# Designing a minibinder against a Pseudomonas nucleotidyltransferase

The starting design is a 63-residue minibinder that meets its target, a Pseudomonas nucleotidyltransferase family protein, mainly through its first helix, the following loop, and a loop leading into helix 4.

Target sequence: MTAPPRNAAEIIDLLARDPERMHLLRTVLEHGPAGAWIGAGFVRNAVWDALHGYATATPLADVDVLYFDPQQLDAAPDLAWEERLTRVCPHVPWSVRNQARMHLRNGDAAYADVAAALCHWPEVCTAVAVRLSGEQLELLAPLGV

Starting binder: SKEEAKEIFRRIGDKYFTGRIEKEEFAKEIKELFKKYKLDEDFIKEFPNLGPVLEKLGIELEF

The predicted pose of the binder on its target:
Amino acid sequence: MTAPPRNAAEIIDLLARDPERMHLLRTVLEHGPAGAWIGAGFVRNAVWDALHGYATATPLADVDVLYFDPQQLDAAPDLAWEERLTRVCPHVPWSVRNQARMHLRNGDAAYADVAAALCHWPEVCTAVAVRLSGEQLELLAPLGV
Amino acid sequence: SKEEAKEIFRRIGDKYFTGRIEKEEFAKEIKELFKKYKLDEDFIKEFPNLGPVLEKLGIELEF
């Protein structure tokens, strides 16, 4: 029985021990947009499953791939990335969205990066993302954990 | 319960803030959530950015 994670390092350790999530992170590193993150429920549900770890895993409704390309704000590249990820890993509900255009519909000034977009999300535990950089997991939590 | 409503809100938020749904669907789902669970301004306060987001998007909630 493991204690629930209390900080960024413990969240990273939790994710590193999850082979299904690590497989998805590797898939995004190798086949997704450059520098992309997996965010929102992907991290939040892992923490929640650890809190309830003897009962039932929370199903992932979507795997949210977040990237930042301010030079291409059209939605068509997002669909192409989703198609590529689906070809590699077909049973995963991939969602790919360029965060560089989200300010337009949110009524915000243009964001500088993914972290800036996350700062506008409504809740700390949702405004988190993770990626592989080489062999290292990197956690993005601009509102904290 | 309020905890149940928070879980539903988080799923709605995942869809909107990542970019999967647009403002109109977000507004519809949030209004339905607030009506079903009889939520009020105290619920909004529990999410640091929700009030400002609702104002910027022009979403009016009734309670």
């Amino acid at each position: 029985m493991t204690a629930p994670p209390r900080n960024a390092a413990e969240i990273i350790d939790l994710l590193a021990r999850d082979p299904e999530r690590m497989h998805l992170l590797r898939t995004v590193l190798e086949h997704g947009p450059a520098g992309a993150w997996i965010g929102a429920g992907f991290v939040r549900n892992a923490v929640w499953d650890a809190l309830h770890g003897y009962a039932t895993a929370t199903p992932l409704a979507d795997v949210d791939v977040l990237y930042f390309d301010p030079q291409q704000l059209d939605a068509a590249p997002d669909l192409a990335w989703e198609e590529r990820l689906t070809r590699v890993c077909p049973h995963v509900p991939w969602s790919v969205r360029n965060q560089a255009r989200m300010h337009l519909r949110n009524g915000d000034a243009a964001y500088a990066d993914v972290a800036a977009a996350l700062c506008h999300w409504p809740e700390v535990c949702t405004a988190v993302a993770v990626r592989l950089s080489g062999e290292q997991l990197e956690l993005l939590a601009p509102l904290g954990v | 319960s309020k905890e149940e409503a928070k879980e539903i809100f988080r799923r709605i938020g995942d869809k909107y803030f990542t970019g999967r749904i647009e403002k109109e669907e977000f507004a519809k789902e949030i209004k339905e959530l607030f009506k079903k669970y009889k939520l009020d301004e105290d619920f909004i306060k529990e999410f640091p950015n929700l009030g400002p987001v609702l104002e910027k998007l022009g979403i009016e909630l009734e309670f």

All structures and outcomes here come from computational predictions of the interface, not from measurements.

The binder's Phe9, Phe17, Asn49 and Leu50 gather around the target's Pro122. Binder Arg10, Asp14 and Arg20 form salt bridges with target Glu123, Arg44 and the Asp62/Asp64 pair, respectively. Each trial edits the reference, the best binder so far.

## Trial 1: Phe47Tyr/Pro48His

Is this loop variant predicted to be affinity-enhancing, affinity-reducing or neutral?

Result: Affinity-enhancing in the model, so it becomes the reference.

Pro48 only grazes the target. His48 hydrogen-bonds to the backbone of target Cys119 and Pro122 and rests against Leu143, while Tyr47 adds target Pro122 to its Glu123 contact. Replacing proline frees a backbone NH, which may help, but neither edit can be credited alone.

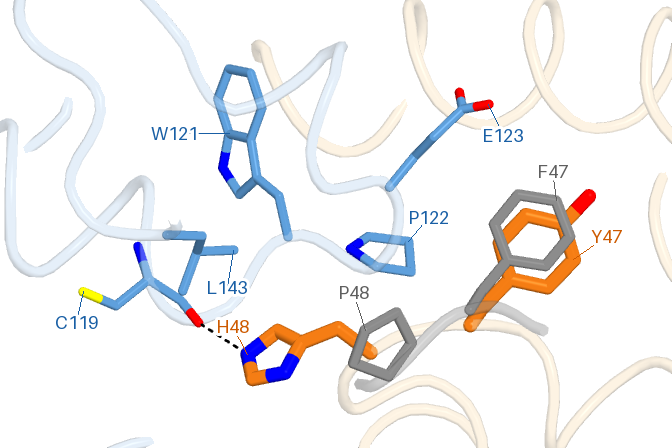
Phe47Tyr/Pro48His beside target Cys119, Pro122, Glu123 and Leu143, with old side chains gray, new ones orange and target residues blue. Dashes in these pictures mark polar contacts in a single prediction; the description keeps to bonds found in a majority of the models.

## Trial 2: Phe17Trp

A quick check on Phe17Trp in helix 1: gain, loss or wash?

Result: A predicted gain, and the new reference.

Both rings lie against target Trp121 and Pro122. A backbone hydrogen bond to Trp121 goes, but tryptophan bonds to the target's His120 backbone. Its larger surface and ring NH probably suit this patch.

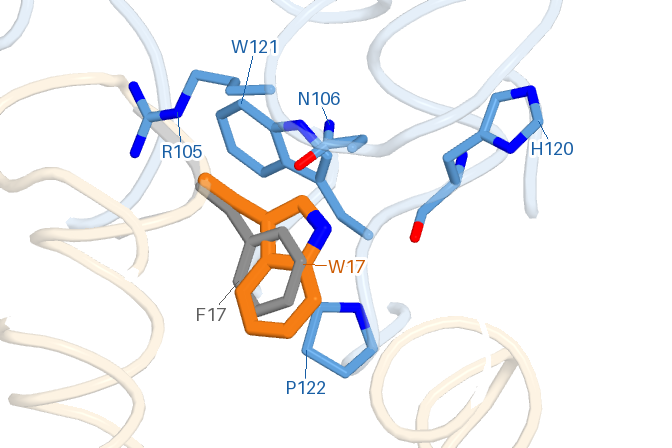
Phe17Trp with target His120, Trp121 and Pro122.

## Trial 3: Phe9Met

Phe9Met in helix 1: keep or toss, binding-wise?

Result: Either, since predicted binding is about the same. The reference retains Phe9.

Phenylalanine touches target Pro122, whereas methionine finds no lasting partner. That contact apparently contributes little.

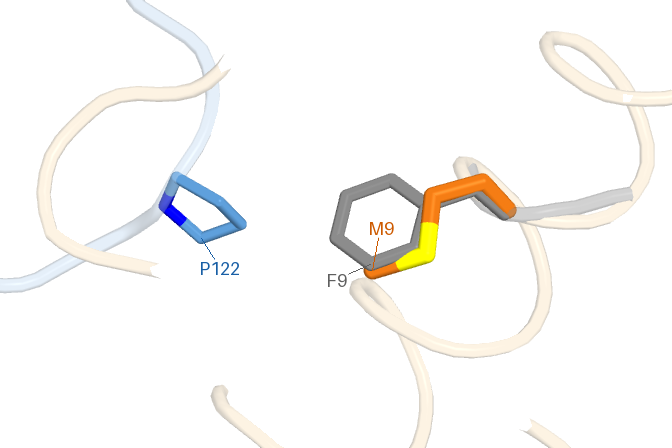
Phe9Met near target Pro122.

## Trial 4: Gly19Asp

Can Gly19Asp, just after helix 1, be regarded as beneficial for engaging the target?

Result: Yes, it is predicted to be beneficial and joins the reference.

Glycine offers only a backbone hydrogen bond to target Arg97. Aspartate keeps it, nestles against Met102 and forms salt bridges with Arg97, Arg101 and Arg105. Giving this positive cluster a negative partner likely explains the gain. Elsewhere, binder Trp17 picks up target Asn106, while binder Thr18 loses some contacts.

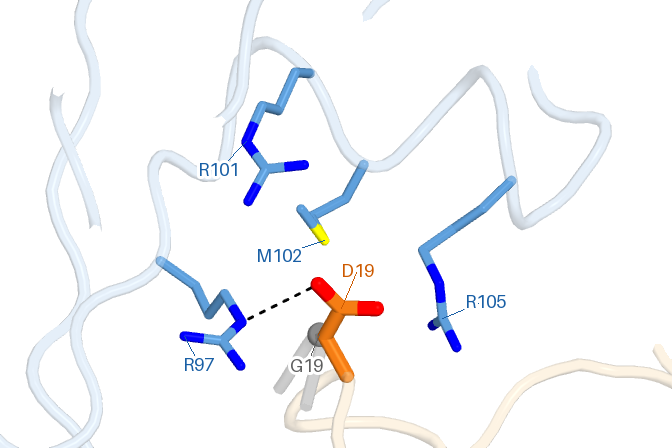
Gly19Asp with target Arg97, Arg101, Met102 and Arg105.

## Trial 5: Trp17Ile

Could you order Trp17Ile without worrying about losing binding?

Result: No, predicted binding drops sharply. Trp17 stays.

Tryptophan spans target Asn106, Trp121 and Pro122; with isoleucine, the binder cannot be placed reliably. Since phenylalanine also sits here, the patch seems to need a broad aromatic face rather than just any hydrophobic group.

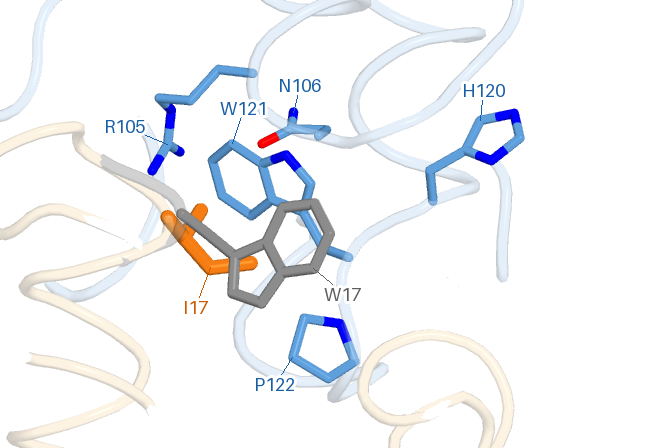
Trp17Ile with target Asn106, Trp121 and Pro122.

## Trial 6: Tyr47Phe

How would you classify Tyr47Phe: affinity-enhancing, affinity-reducing or neutral?

Result: Strongly affinity-reducing, by prediction. Tyr47 stays.

Removing the hydroxyl leaves the ring against target Pro122, so the local contacts do not explain the drop. Binder Trp17 loses target Asn106 and binder Asn49 loses its bond to the target's His120 backbone, hinting at a shift in seating.

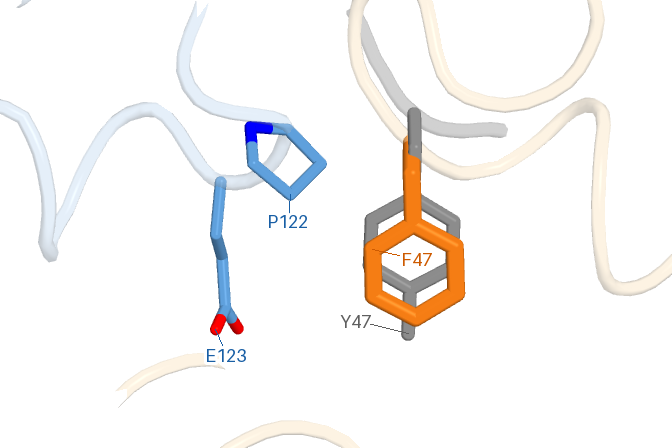
Tyr47Phe beside target Pro122 and Glu123.

## Trial 7: Arg10Lys

Is Arg10Lys in helix 1 a gain, a loss or a wash?

Result: A large predicted loss, so Arg10 stays.

Both side chains touch target Glu123 and the like-charged Arg44, but only arginine makes the salt bridge to Glu123. Lysine may pay for the repulsion without that compensation.

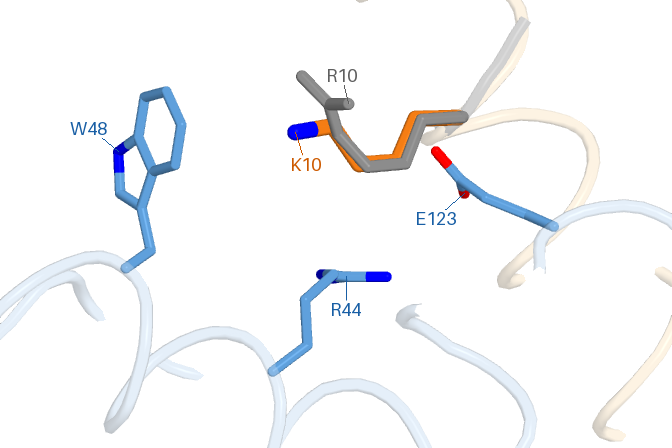
Arg10Lys with target Arg44, Trp48 and Glu123.

## Trial 8: Asp19Lys

Would you keep or toss Asp19Lys?

Result: Toss; predicted binding is much worse.

The edit reverses the charge facing target Arg97, Arg101 and Arg105, and no dependable bound arrangement emerges. Repulsion probably replaces the aspartate's attraction.

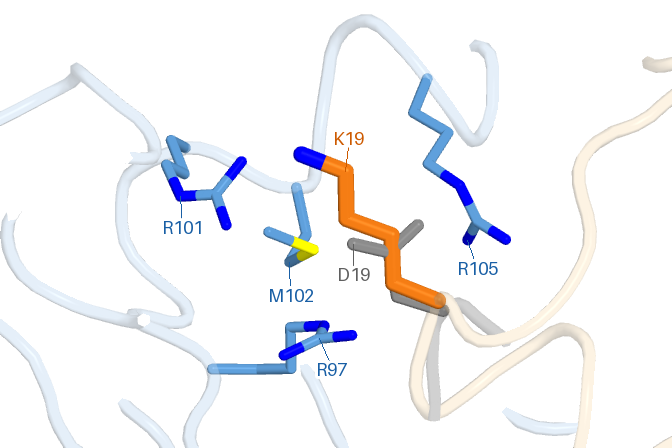
Asp19Lys with target Arg97, Arg101 and Arg105.

## Trial 9: Arg20Tyr

Does Arg20Tyr, in the same loop, benefit engagement of the target?

Result: No, it is predicted to be highly detrimental and is dropped.

Arginine pairs with target Asp62 and Asp64. A neutral aromatic ring cannot supply those salt bridges, which may be why the binder's placement becomes uncertain.

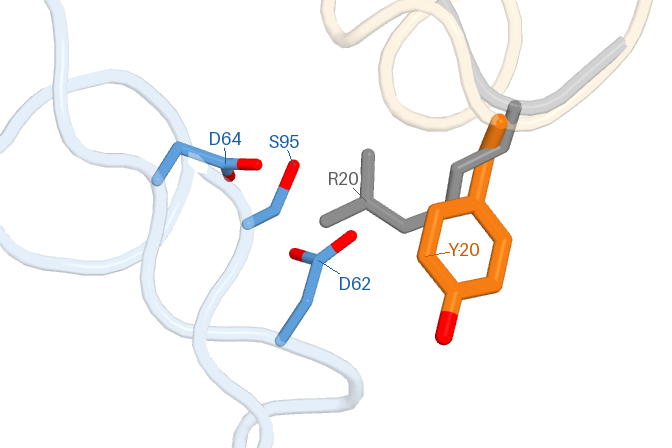
Arg20Tyr with target Asp62, Asp64 and Ser95.

## Trial 10: Asp19Tyr/Arg20Asn

Is Asp19Tyr/Arg20Asn safe to order, as far as binding goes?

Result: No, binding is expected to fall steeply. The reference stands.

The loop gives up both the charge facing the target's arginines and the one facing its aspartates, and the model finds no convincing complex. This trial cannot divide the blame.

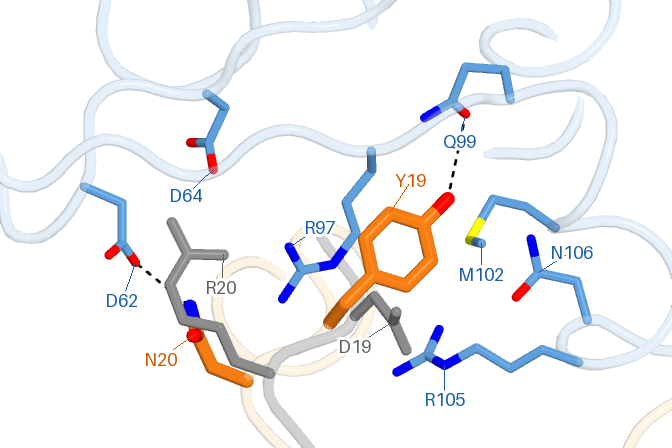
Asp19Tyr/Arg20Asn with target Asp62, Asp64, Arg97 and Arg105.

## Trial 11: Arg20Asn

Does Arg20Asn alone enhance affinity, reduce it or leave it unchanged?

Result: It greatly reduces predicted affinity and is discarded.

Even with binder Asp19 intact, the docking is unreliable. Asparagine is polar but short and uncharged, so polarity alone seems insufficient for target Asp62 and Asp64.

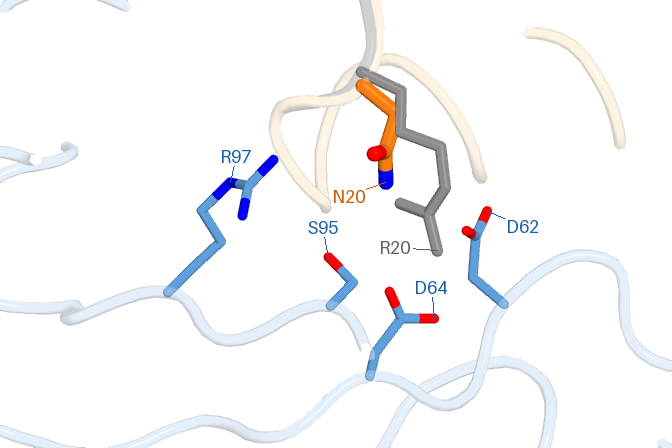
Arg20Asn with target Asp62, Asp64, Ser95 and Arg97.

## Trial 12: His48Arg/Glu55Lys

Another quick check: gain, loss or wash for His48Arg/Glu55Lys?

Result: A predicted loss, leaving the reference unchanged.

Arg48 hydrogen-bonds to the backbone of target Cys119 and Trp121 and still touches Leu143, but it lets go of target Pro122, as do binder Tyr47 and Leu50. Position 55, in helix 4, has no stable target contact either way. Looser packing around Pro122 is a plausible cause, though the edits are not separated.

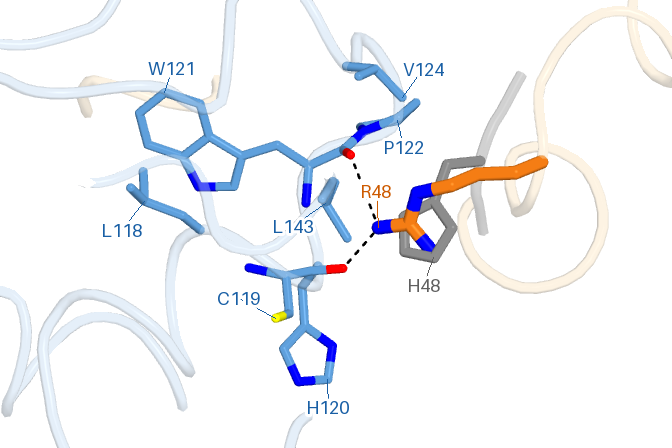
His48Arg with target Cys119, Trp121, Pro122 and Leu143.

## Trial 13: Asp19Glu/Leu57Gln

Asp19Glu/Leu57Gln: keep or toss?

Result: Toss; modelled binding worsens greatly.

No trustworthy complex is found. Glutamate keeps the charge but may be too long for the target's arginine cluster, while glutamine replaces a hydrophobic helix 4 residue resting on target Asn106. Either or both could be responsible.

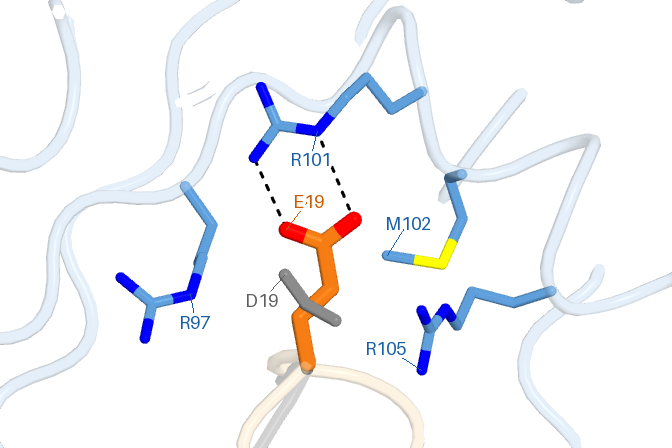
Asp19Glu with target Arg97, Arg101, Met102 and Arg105.

## Trial 14: His48Phe

Can His48Phe be considered beneficial?

Result: No, it is very detrimental in the prediction. His48 stays.

Phenylalanine keeps a ring but lacks the nitrogens that let histidine bond to the target's Cys119 backbone, and the binder no longer settles convincingly. A bulky, purely nonpolar group appears to fit poorly here.

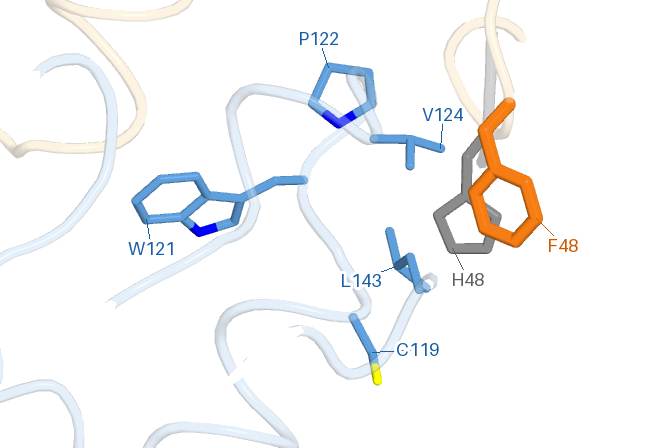
His48Phe with target Cys119, Pro122 and Leu143.

## Trial 15: Arg20Lys

Could you order Arg20Lys without fear of losing binding?

Result: Yes, predicted binding improves, and this becomes the reference.

Lysine keeps the salt bridge to target Asp64 and still touches Asp62, though without a salt bridge there. It adds a hydrogen bond to target Ser95, despite lying near the positive Arg97. Its compact charged tip may suit this spot better than arginine's broad one.

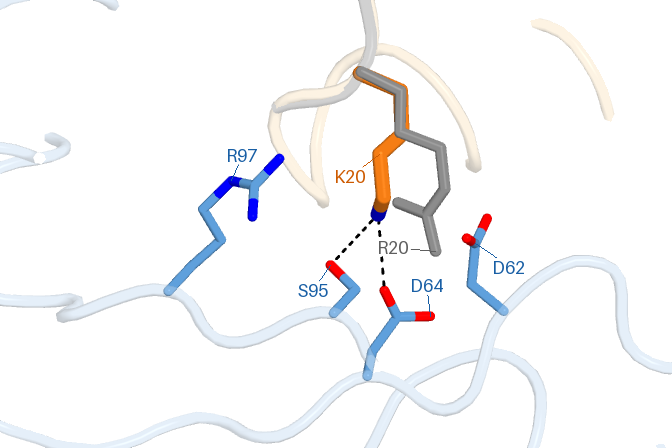
Arg20Lys with target Asp62, Asp64, Ser95 and Arg97.

## Trial 16: Arg10Lys/Tyr47Val

Is Arg10Lys/Tyr47Val affinity-enhancing, affinity-reducing or neutral?

Result: Strongly affinity-reducing in the model, so neither edit is kept.

In the reference, Arg10 lies against target Arg44 and Glu123, and Tyr47 against Pro122. The variant has no reliable placement. Arg10Lys already fared badly alone, so the cost of swapping the ring for valine is unknown.

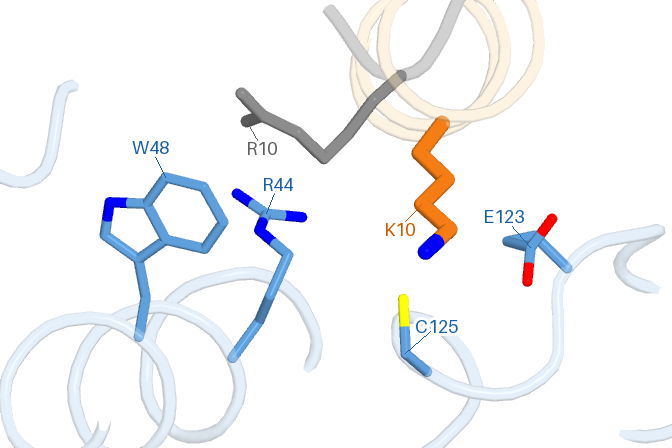
Arg10Lys with target Arg44, Trp48, Glu123 and Cys125.

## Trial 17: Gly13Phe/Glu22Thr

Gly13Phe/Glu22Thr: gain, loss or wash?

Result: A large predicted loss; the reference stands.

Gly13, in helix 1, has no persistent target contact, and loop residue Glu22 now only brushes target Arg105. The old contacts therefore do little to explain why the complex becomes uncertain.

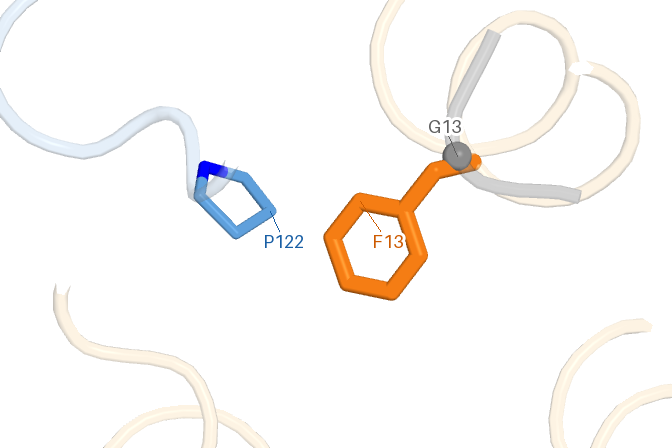
Gly13Phe near target Pro122.

## Trial 18: Gly13Phe

Is Gly13Phe on its own one to keep or toss?

Result: Toss; predicted binding is far worse.

This edit alone leaves the binder without a dependable position. Glycine may leave room for helix 1 to approach the target near Pro122, or for the binder's own packing, and a large ring could crowd either.

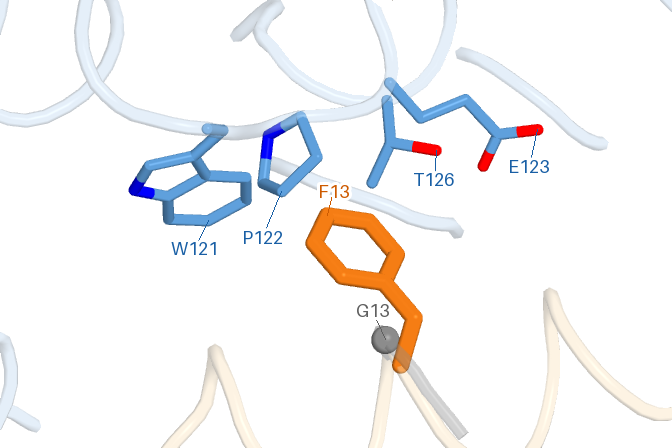
Gly13Phe with target Trp121, Pro122, Glu123 and Thr126.

## What this target wants from a binder

The best design comes from trial 15 and carries Phe17Trp/Gly19Asp/Arg20Lys/Phe47Tyr/Pro48His. It is predicted to bind far better than the start, with a confidently modelled interface.

Final binder: SKEEAKEIFRRIGDKYWTDKIEKEEFAKEIKELFKKYKLDEDFIKEYHNLGPVLEKLGIELEF

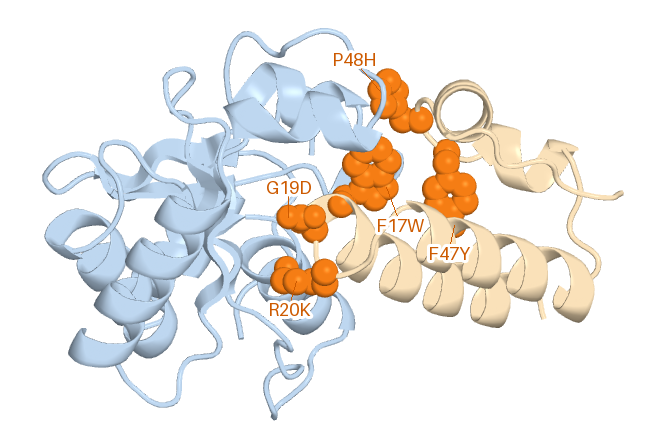
The whole final complex, with the target pale blue, the binder pale orange and side chains changed from the start as orange spheres.

Around the target's Trp121 and Pro122, the predictions favor tryptophan at binder position 17, tyrosine at 47 and histidine at 48, combining ring packing with hydrogen bonds to the target's backbone. Phe9 matters less.

They also favor matched charges in the loop after helix 1: aspartate at 19 for target Arg97, Arg101 and Arg105, and a positive residue at 20, preferably lysine, for target Asp64. Arginine is preferred to lysine at 10, beside target Glu123, so that swap must be judged site by site.

The predictions argue against a positive charge at 19, neutral tyrosine or asparagine at 20, isoleucine at 17, phenylalanine at 47 or 48, and a bulky ring in place of Gly13.